# Designing a minibinder against a metallo-beta-lactamase domain

How does a small protein cover a surface that is largely nonpolar, yet dotted with hydrogen-bonding groups? It must bury hydrocarbon without crowding it or leaving polar atoms unpaired. This is the problem posed by our target, a bacterial metallo-beta-lactamase domain-containing protein. All structures and outcomes here are computed predictions, untested by experiment.

Target sequence: MLFKDIEIIPVPYKHGNITIQGYRINDFAYITDCNFIPETSYPLLENLEVLFLNAVKLGKHPTHFNLEEAINEAKKIKAKKTYLTHISHDIEHEKVSKELPENIYLAYDSLKISLKD

Starting binder, 63 residues: MPRPVEEIVFDVPDVVDPNRYVRIKFTLYDDGRMEIAFFDKKSGRLLDAIELSPELVEYIFGN

Co-folded model of the target and the binder:
């Protein structure tokens, strides 16, 4: 039974000036619509196997991490694998993927949104 | 067309409003993919969805 022993913990963070939440599901976390993670939330993100983290584009965005900010957050969180989601269509995925640090990847068609776009 | 083989639902409280819940539905498909969908419990509105490849499902939830 795949669904035994699932624990879901809401992870509070910011969307501009508004507090919203992502989710930790066992050793997997999903963080979206985020531009700031308060220090009190990092303990909830320790020892992750997989992190999905928004990275919307190369330049500044008022309510979402840009690529550089998301990479810095991934380095702080240190999940074993980090997948950057919600990447702008005008980003050249192959070139960006080659510049990413170890264990940080772009989400592709085999992940959430790529199957519906 | 992949068909669902297992579904489970959880209700998780909102961190800001204690009277609000997010409903999270996990659907495992017969090709090994999983969908995780997030709904506002009261309205039923879809807030977001994630689809995990069979390889990620095995990595996260498998042996």
């Amino acid at each position: 039974m795949l669904f035994k022993d699932i624990e879901i913990i809401p992870v509070p963070y910011k969307h501009g000036n508004i507090t919203i939440q992502g989710y930790r599901i066992n050793d997997f976390a999903y963080i979206t619509d985020c531009n700031f993670i308060p220090e009190t939330s990092y303990p909830l993100l320790e020892n992750l196997e997989v992190l999905f983290l928004n990275a919307v584009k190369l330049g500044k965005h008022p309510t979402h991490f840009n690529l550089e900010e998301a990479i810095n957050e991934a380095k702080k969180i240190k999940a074993k694998k980090t997948y950057l989601t919600h990447i702008s269509h005008d980003i050249e995925h192959e070139k960006v993927s080659k510049e990413l640090p170890e264990n940080i990847y772009l989400a592709y068609d085999s992940l959430k949104i790529s199957l519906k776009d | 067309m992949p068909r669902p083989v297992e579904e489970i639902v959880f209700d998780v409280p909102d961190v800001v409003d204690p009277n609000r819940y997010v409903r999270i539905k996990f659907t495992l498909y017969d090709d090994g993919r999983m969908e995780i969908a997030f709904f506002d419990k009261k309205s039923g509105r879809l807030l977001d969805a994630i689809e995990l490849s069979p390889e990620l499902v095995e990595y996260i939830f498998g042996n």

The binder meets the site with four strands, a loop and a helix. Each mutant is compared with the reference, the best design so far, which is initially the starting binder. Residues belong to the binder unless marked as the target's.

## 1. F26→M/F61→A

Predicted affinity is essentially unchanged, so the reference stays. In strand 2, M26 keeps the ring's contacts with target F3 and I25 but loses target I8. In the helix, A61 gives up target I25 and only grazes target L2. Neither ring appears essential, perhaps because I36 now reaches target I25.

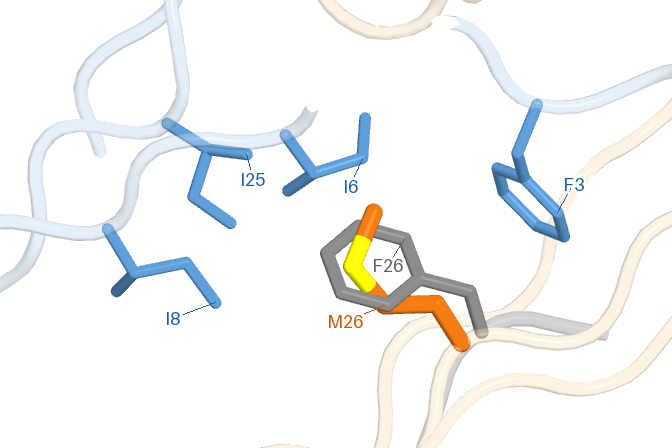
F26→M near target F3, I6, I8 and I25, with the old side chain gray, the new one orange and target residues blue. These views use one predicted model apiece and draw its polar contacts as dashes; the discussion ignores those that don't recur across predictions.

## 2. D48→E/I50→W

The predicted effect is negative. In strand 4, the longer E48 loses the hydrogen bond that D48 makes to target Y30. W50 keeps contact with that tyrosine and adds target F28 and I113, but L52 and I60 lose target F52 and V50, respectively. The bulky indole may be prying its neighbors away.

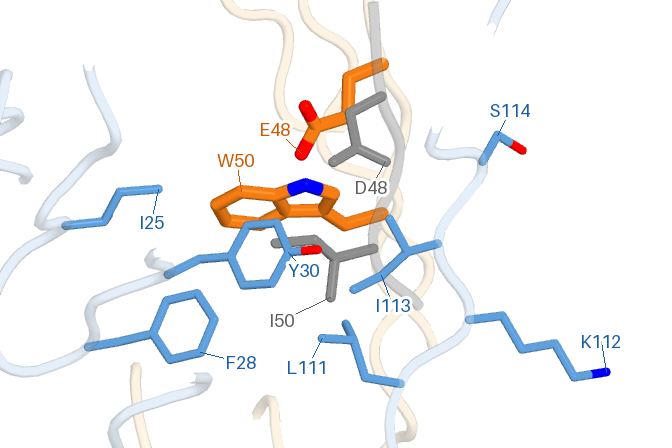
D48→E/I50→W near target F28, Y30 and I113.

## 3. V15→H/E51→W

Predicted affinity decreases. The loop residue H15 retains the backbone hydrogen bond to target Q21 but loses valine's packing against target P10 and Q21. In strand 4, W51 loses the backbone pairing with target K112 and only skims target S110 and L111. Either replacement could be responsible.

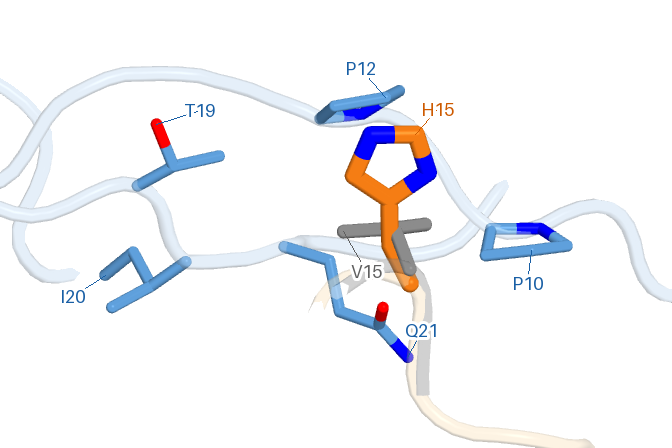
V15→H near target P10, P12 and Q21.

## 4. I24→V/I36→W

This pair lowers predicted affinity. One carbon shorter, V24 in strand 2 still reaches target I8 but not target Y23. In strand 3, W36 trades target F28 for target I25, while I60 loses target V50. The indole may fit poorly where isoleucine sits.

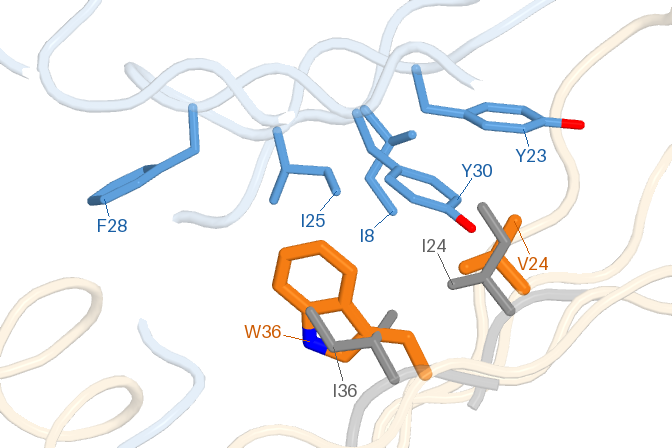
I24→V/I36→W near target I8, Y23, I25 and F28.

## 5. V15→Y/D48→N

The predicted effect is negative. N48 preserves the hydrogen bond to target Y30, although it drops the charge. Y15 gains target T19, but both it and V12 lose target P10. Together with H15, this suggests that a compact side chain suits the proline surface better than a ring.

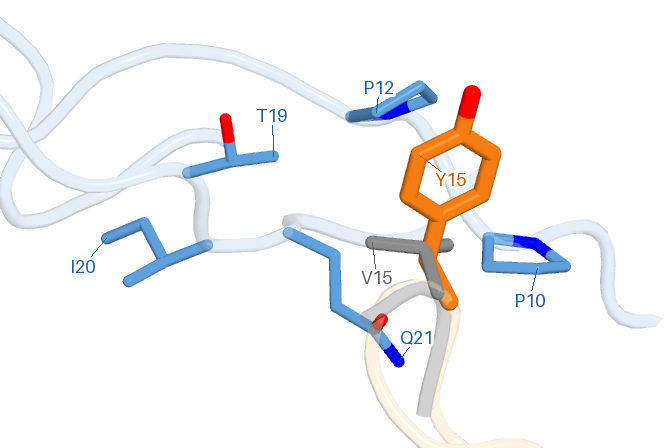
V15→Y near target P10, P12, T19 and Q21.

## 6. I36→Y/F38→Y

Predicted affinity falls sharply. In strand 3, Y36 leaves target F28 for target I25 and Y30, and Y38 leaves target Y23 for target T32 while keeping target Y30. V12 and F26 also lose packing. Added bulk and hydroxyls that are costly to bury plausibly disturb this nonpolar center.

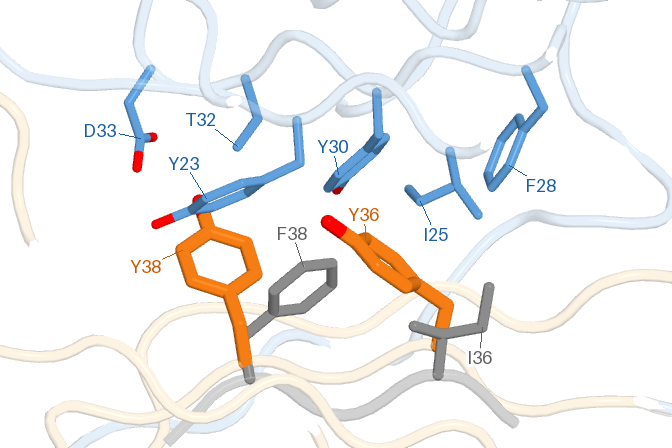
I36→Y/F38→Y near target Y23, I25, F28, Y30 and T32.

## 7. E51→L/I60→L

Predicted affinity increases, and this mutant becomes the reference. L51 exchanges the backbone pairing with target K112 for nonpolar contact with target L111 and I113. In the helix, L60 keeps target F28 and V50, and F61 now reaches target F28 too. Leucine branches farther from the backbone than isoleucine and generally suits helices better, but we cannot divide the credit.

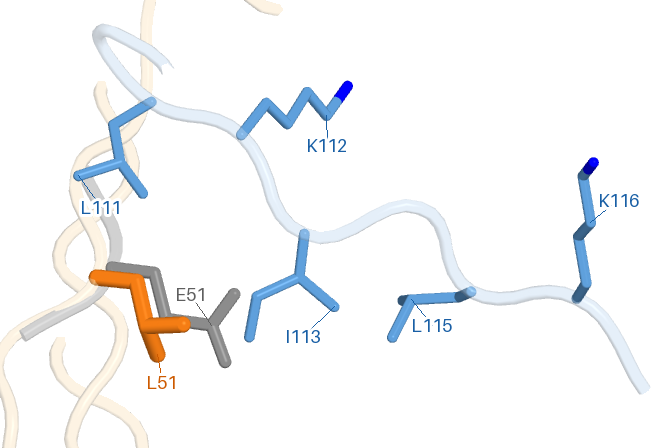
E51→L near target L111, K112 and I113.

## 8. P13→M/Y29→L

The predicted effect is neutral, and neither replacement is kept. Position 13 in strand 1 bonds to target Q21 through its backbone, which methionine can do as well. Position 29 in strand 2 makes no lasting contact with the target as either residue.

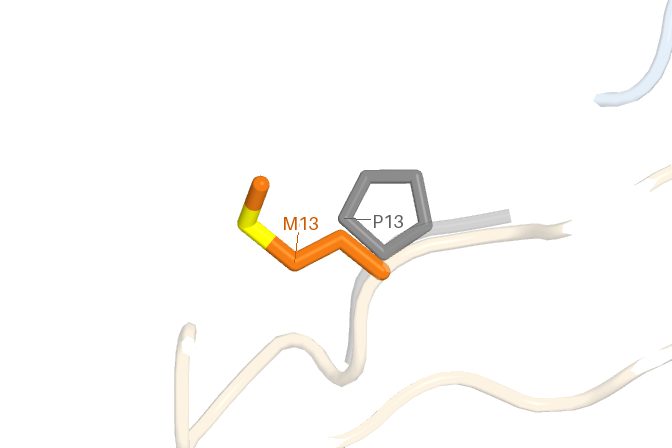
P13→M, with no target residue near enough to be drawn.

## 9. V12→K/L28→E

Predicted affinity decreases. K12 in strand 1 gains a hydrogen bond to the backbone of target I8 but loses target P10 and Y23, and the bond from P13 to target Q21 passes to D14. E28 in strand 2 lies against target L2 and F3. Both replacements put charge beside nonpolar groups, probably at a cost in shedding water.

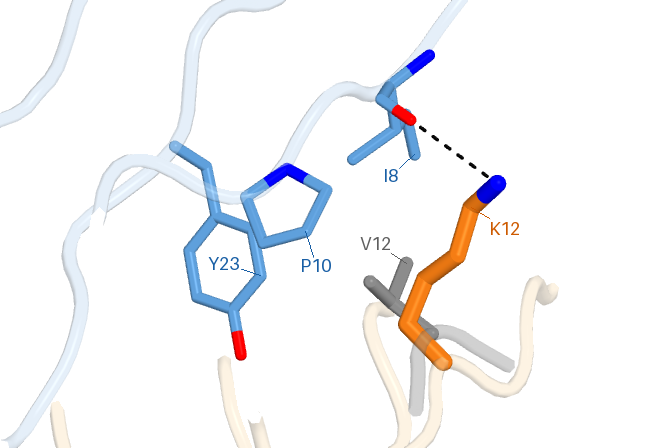
V12→K near target I8, P10 and Y23.

## 10. I8→W/A49→Q

Predicted affinity holds level, so the reference stands. W8 in strand 1 moves from target F3 to target L2 and I6, and F26 and L28 also change partners. Q49 in strand 4, like alanine, makes only glancing contact. The target's N-terminal segment seems to accept several packing arrangements.

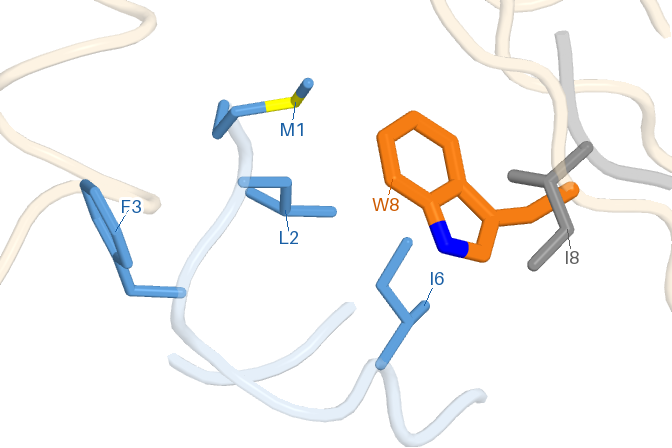
I8→W near target L2, F3 and I6.

## 11. F26→Y/L60→W

The predicted effect is strongly negative. The binder can no longer be placed reliably, so there are no new contacts to read. Y26 may bring a hydroxyl among target F3, I8 and I25, or W60 may crowd target F28 and V50. Both explanations are conjecture.

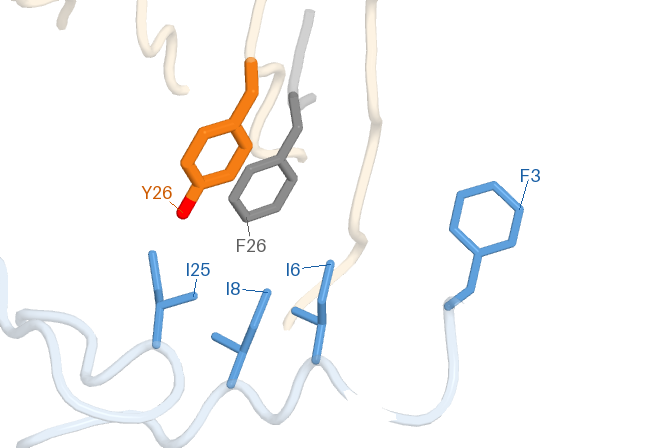
F26→Y near target F3, I8 and I25.

## 12. D48→S/I50→L

Predicted affinity increases, giving a new reference. S48 maintains the hydrogen bond to target Y30 with a small, uncharged side chain. L50 keeps target Y30 and F52 and adds target L111, while L51 gains target K112 and L60 gains target F52. Together, the replacements appear to seat strand 4 and the helix more snugly.

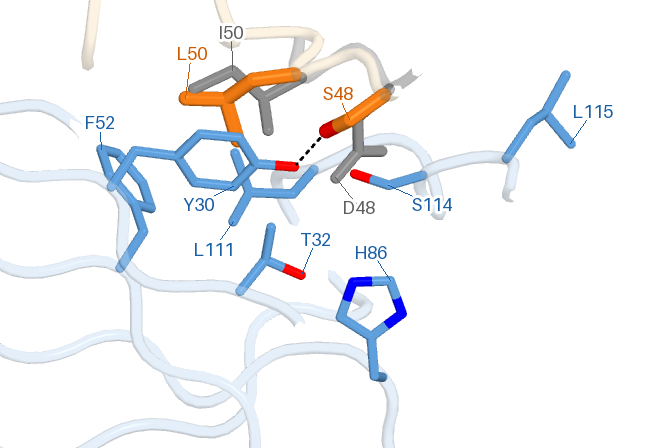
D48→S/I50→L near target Y30, F52 and L111.

## 13. I8→L/L56→M

There is no appreciable predicted effect, and the reference stays. L8 still meets target F3, and M56 in the helix still lies against target F52 and Y83. Nonpolar side chains of similar size seem interchangeable here.

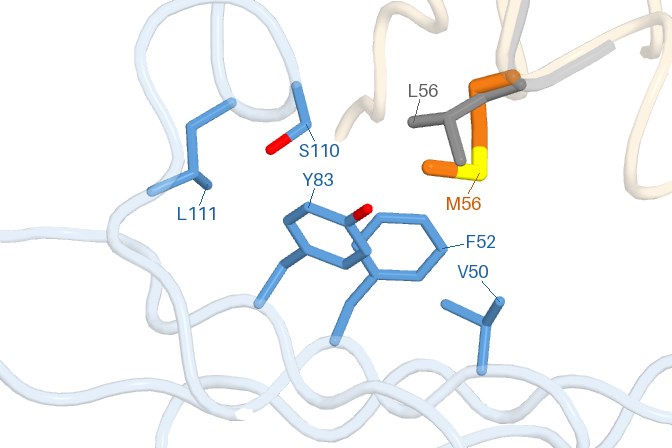
L56→M near target F52 and Y83.

## 14. I24→V/L51→D

Predicted affinity is about the same, and the pair is not adopted. Both V24 and V12 lose target Y23, while D51 leaves target K112 and only brushes target S110. This tolerance suggests that W36 was the larger problem in mutant 4. It also cautions against crediting the gain in mutant 7 to a nonpolar residue at 51.

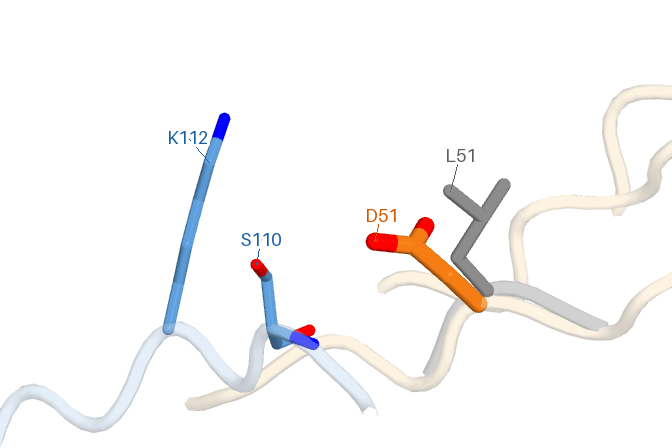
L51→D near target S110 and K112.

## 15. V22→I/E35→R

The predicted effect is neutral, leaving the reference in place. Although larger, I22 in strand 2 has only faint contact with target Y23, and L51 loses target K112. Position 35 in strand 3 stays off the interface, which may explain why reversing its charge is tolerated.

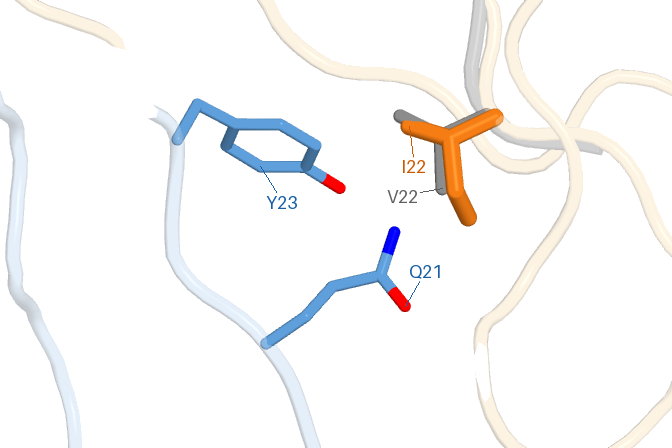
V22→I near target Q21 and Y23.

## 16. E6→Y/S48→M

Predicted affinity drops steeply. Y6 in strand 1 touches target F3, as glutamate does. M48 still lies against target Y30 but loses the hydrogen bond, and the contacts of L51 with target K112 and L60 with target F52 disappear. As with E48, a long side chain seems ill suited here, though Y6 may contribute.

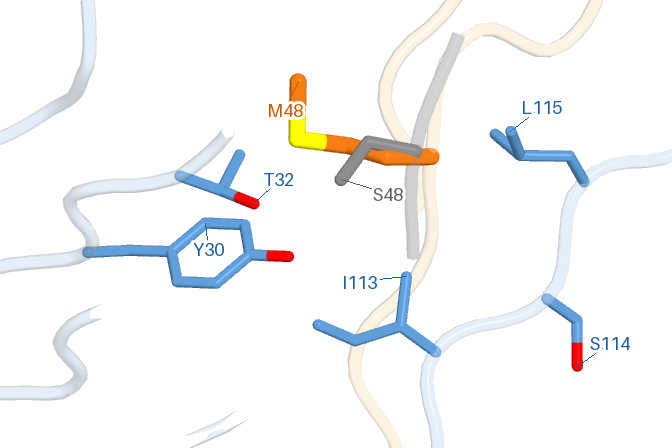
S48→M near target Y30, T32 and S114.

## 17. I8→L/P13→R

Predicted affinity shows no real change, and neither replacement is kept. L8 slips off target F3 and just grazes target I6, R13 loses the backbone bond to target Q21, and L60 loses target F52. These contacts seem dispensable, so the lost P13 bond is an unlikely explanation for mutant 9.

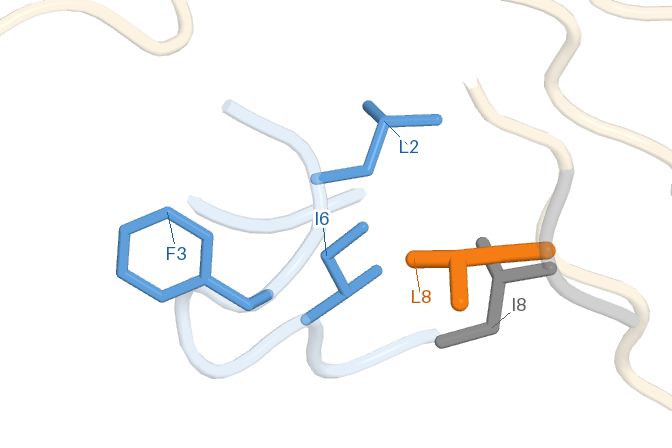
I8→L near target L2, F3 and I6.

## The resulting design

The best design is mutant 12, carrying D48→S/I50→L/E51→L/I60→L. Its interface is modelled with confidence, and its predicted affinity exceeds that of the starting binder.

Final sequence: MPRPVEEIVFDVPDVVDPNRYVRIKFTLYDDGRMEIAFFDKKSGRLLSALLLSPELVEYLFGN

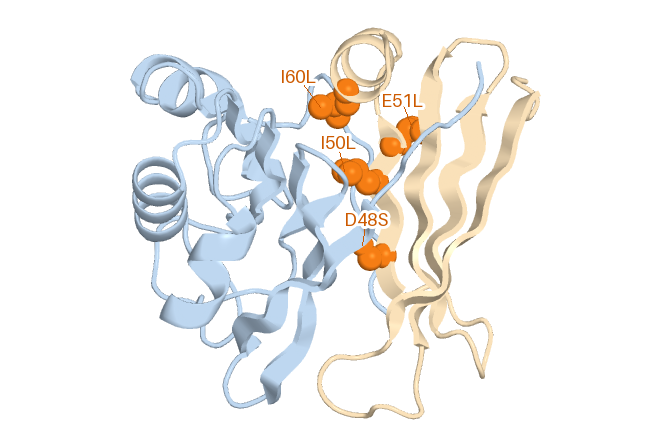
The final complex, with the target pale blue, the binder pale orange and the side chains that differ from the start as orange spheres.

## What this target wants

Because replacements come in pairs, preferences at single positions are inferences. The predictions favor medium-sized aliphatic side chains over the patch formed by target F28, Y30, V50 and F52: isoleucine at 36 and leucine at 50 and 60. Beside them, they favor F38 against target Y23 and Y30, and leucine or methionine at 56 against target F52 and Y83.

At 48, they favor a short polar residue that can hydrogen bond to target Y30, with serine in the best design. At 12 and 15, they favor compact valines around target P10. A nonpolar residue at 26, phenylalanine or methionine, covers target F3 and I25. Positions 8, 13, 22, 24, 29, 35, 49 and 61 accept the alternatives tried, and 51 accepts leucine or aspartate.

Predicted affinity falls in mutants with new rings at 15, 36, 50, 51 or 60, added hydroxyls at 26 or 38, charges at 12 and 28, or long side chains at 48, so these are the changes to avoid. Overall, the predictions favor a closer fit over added bulk.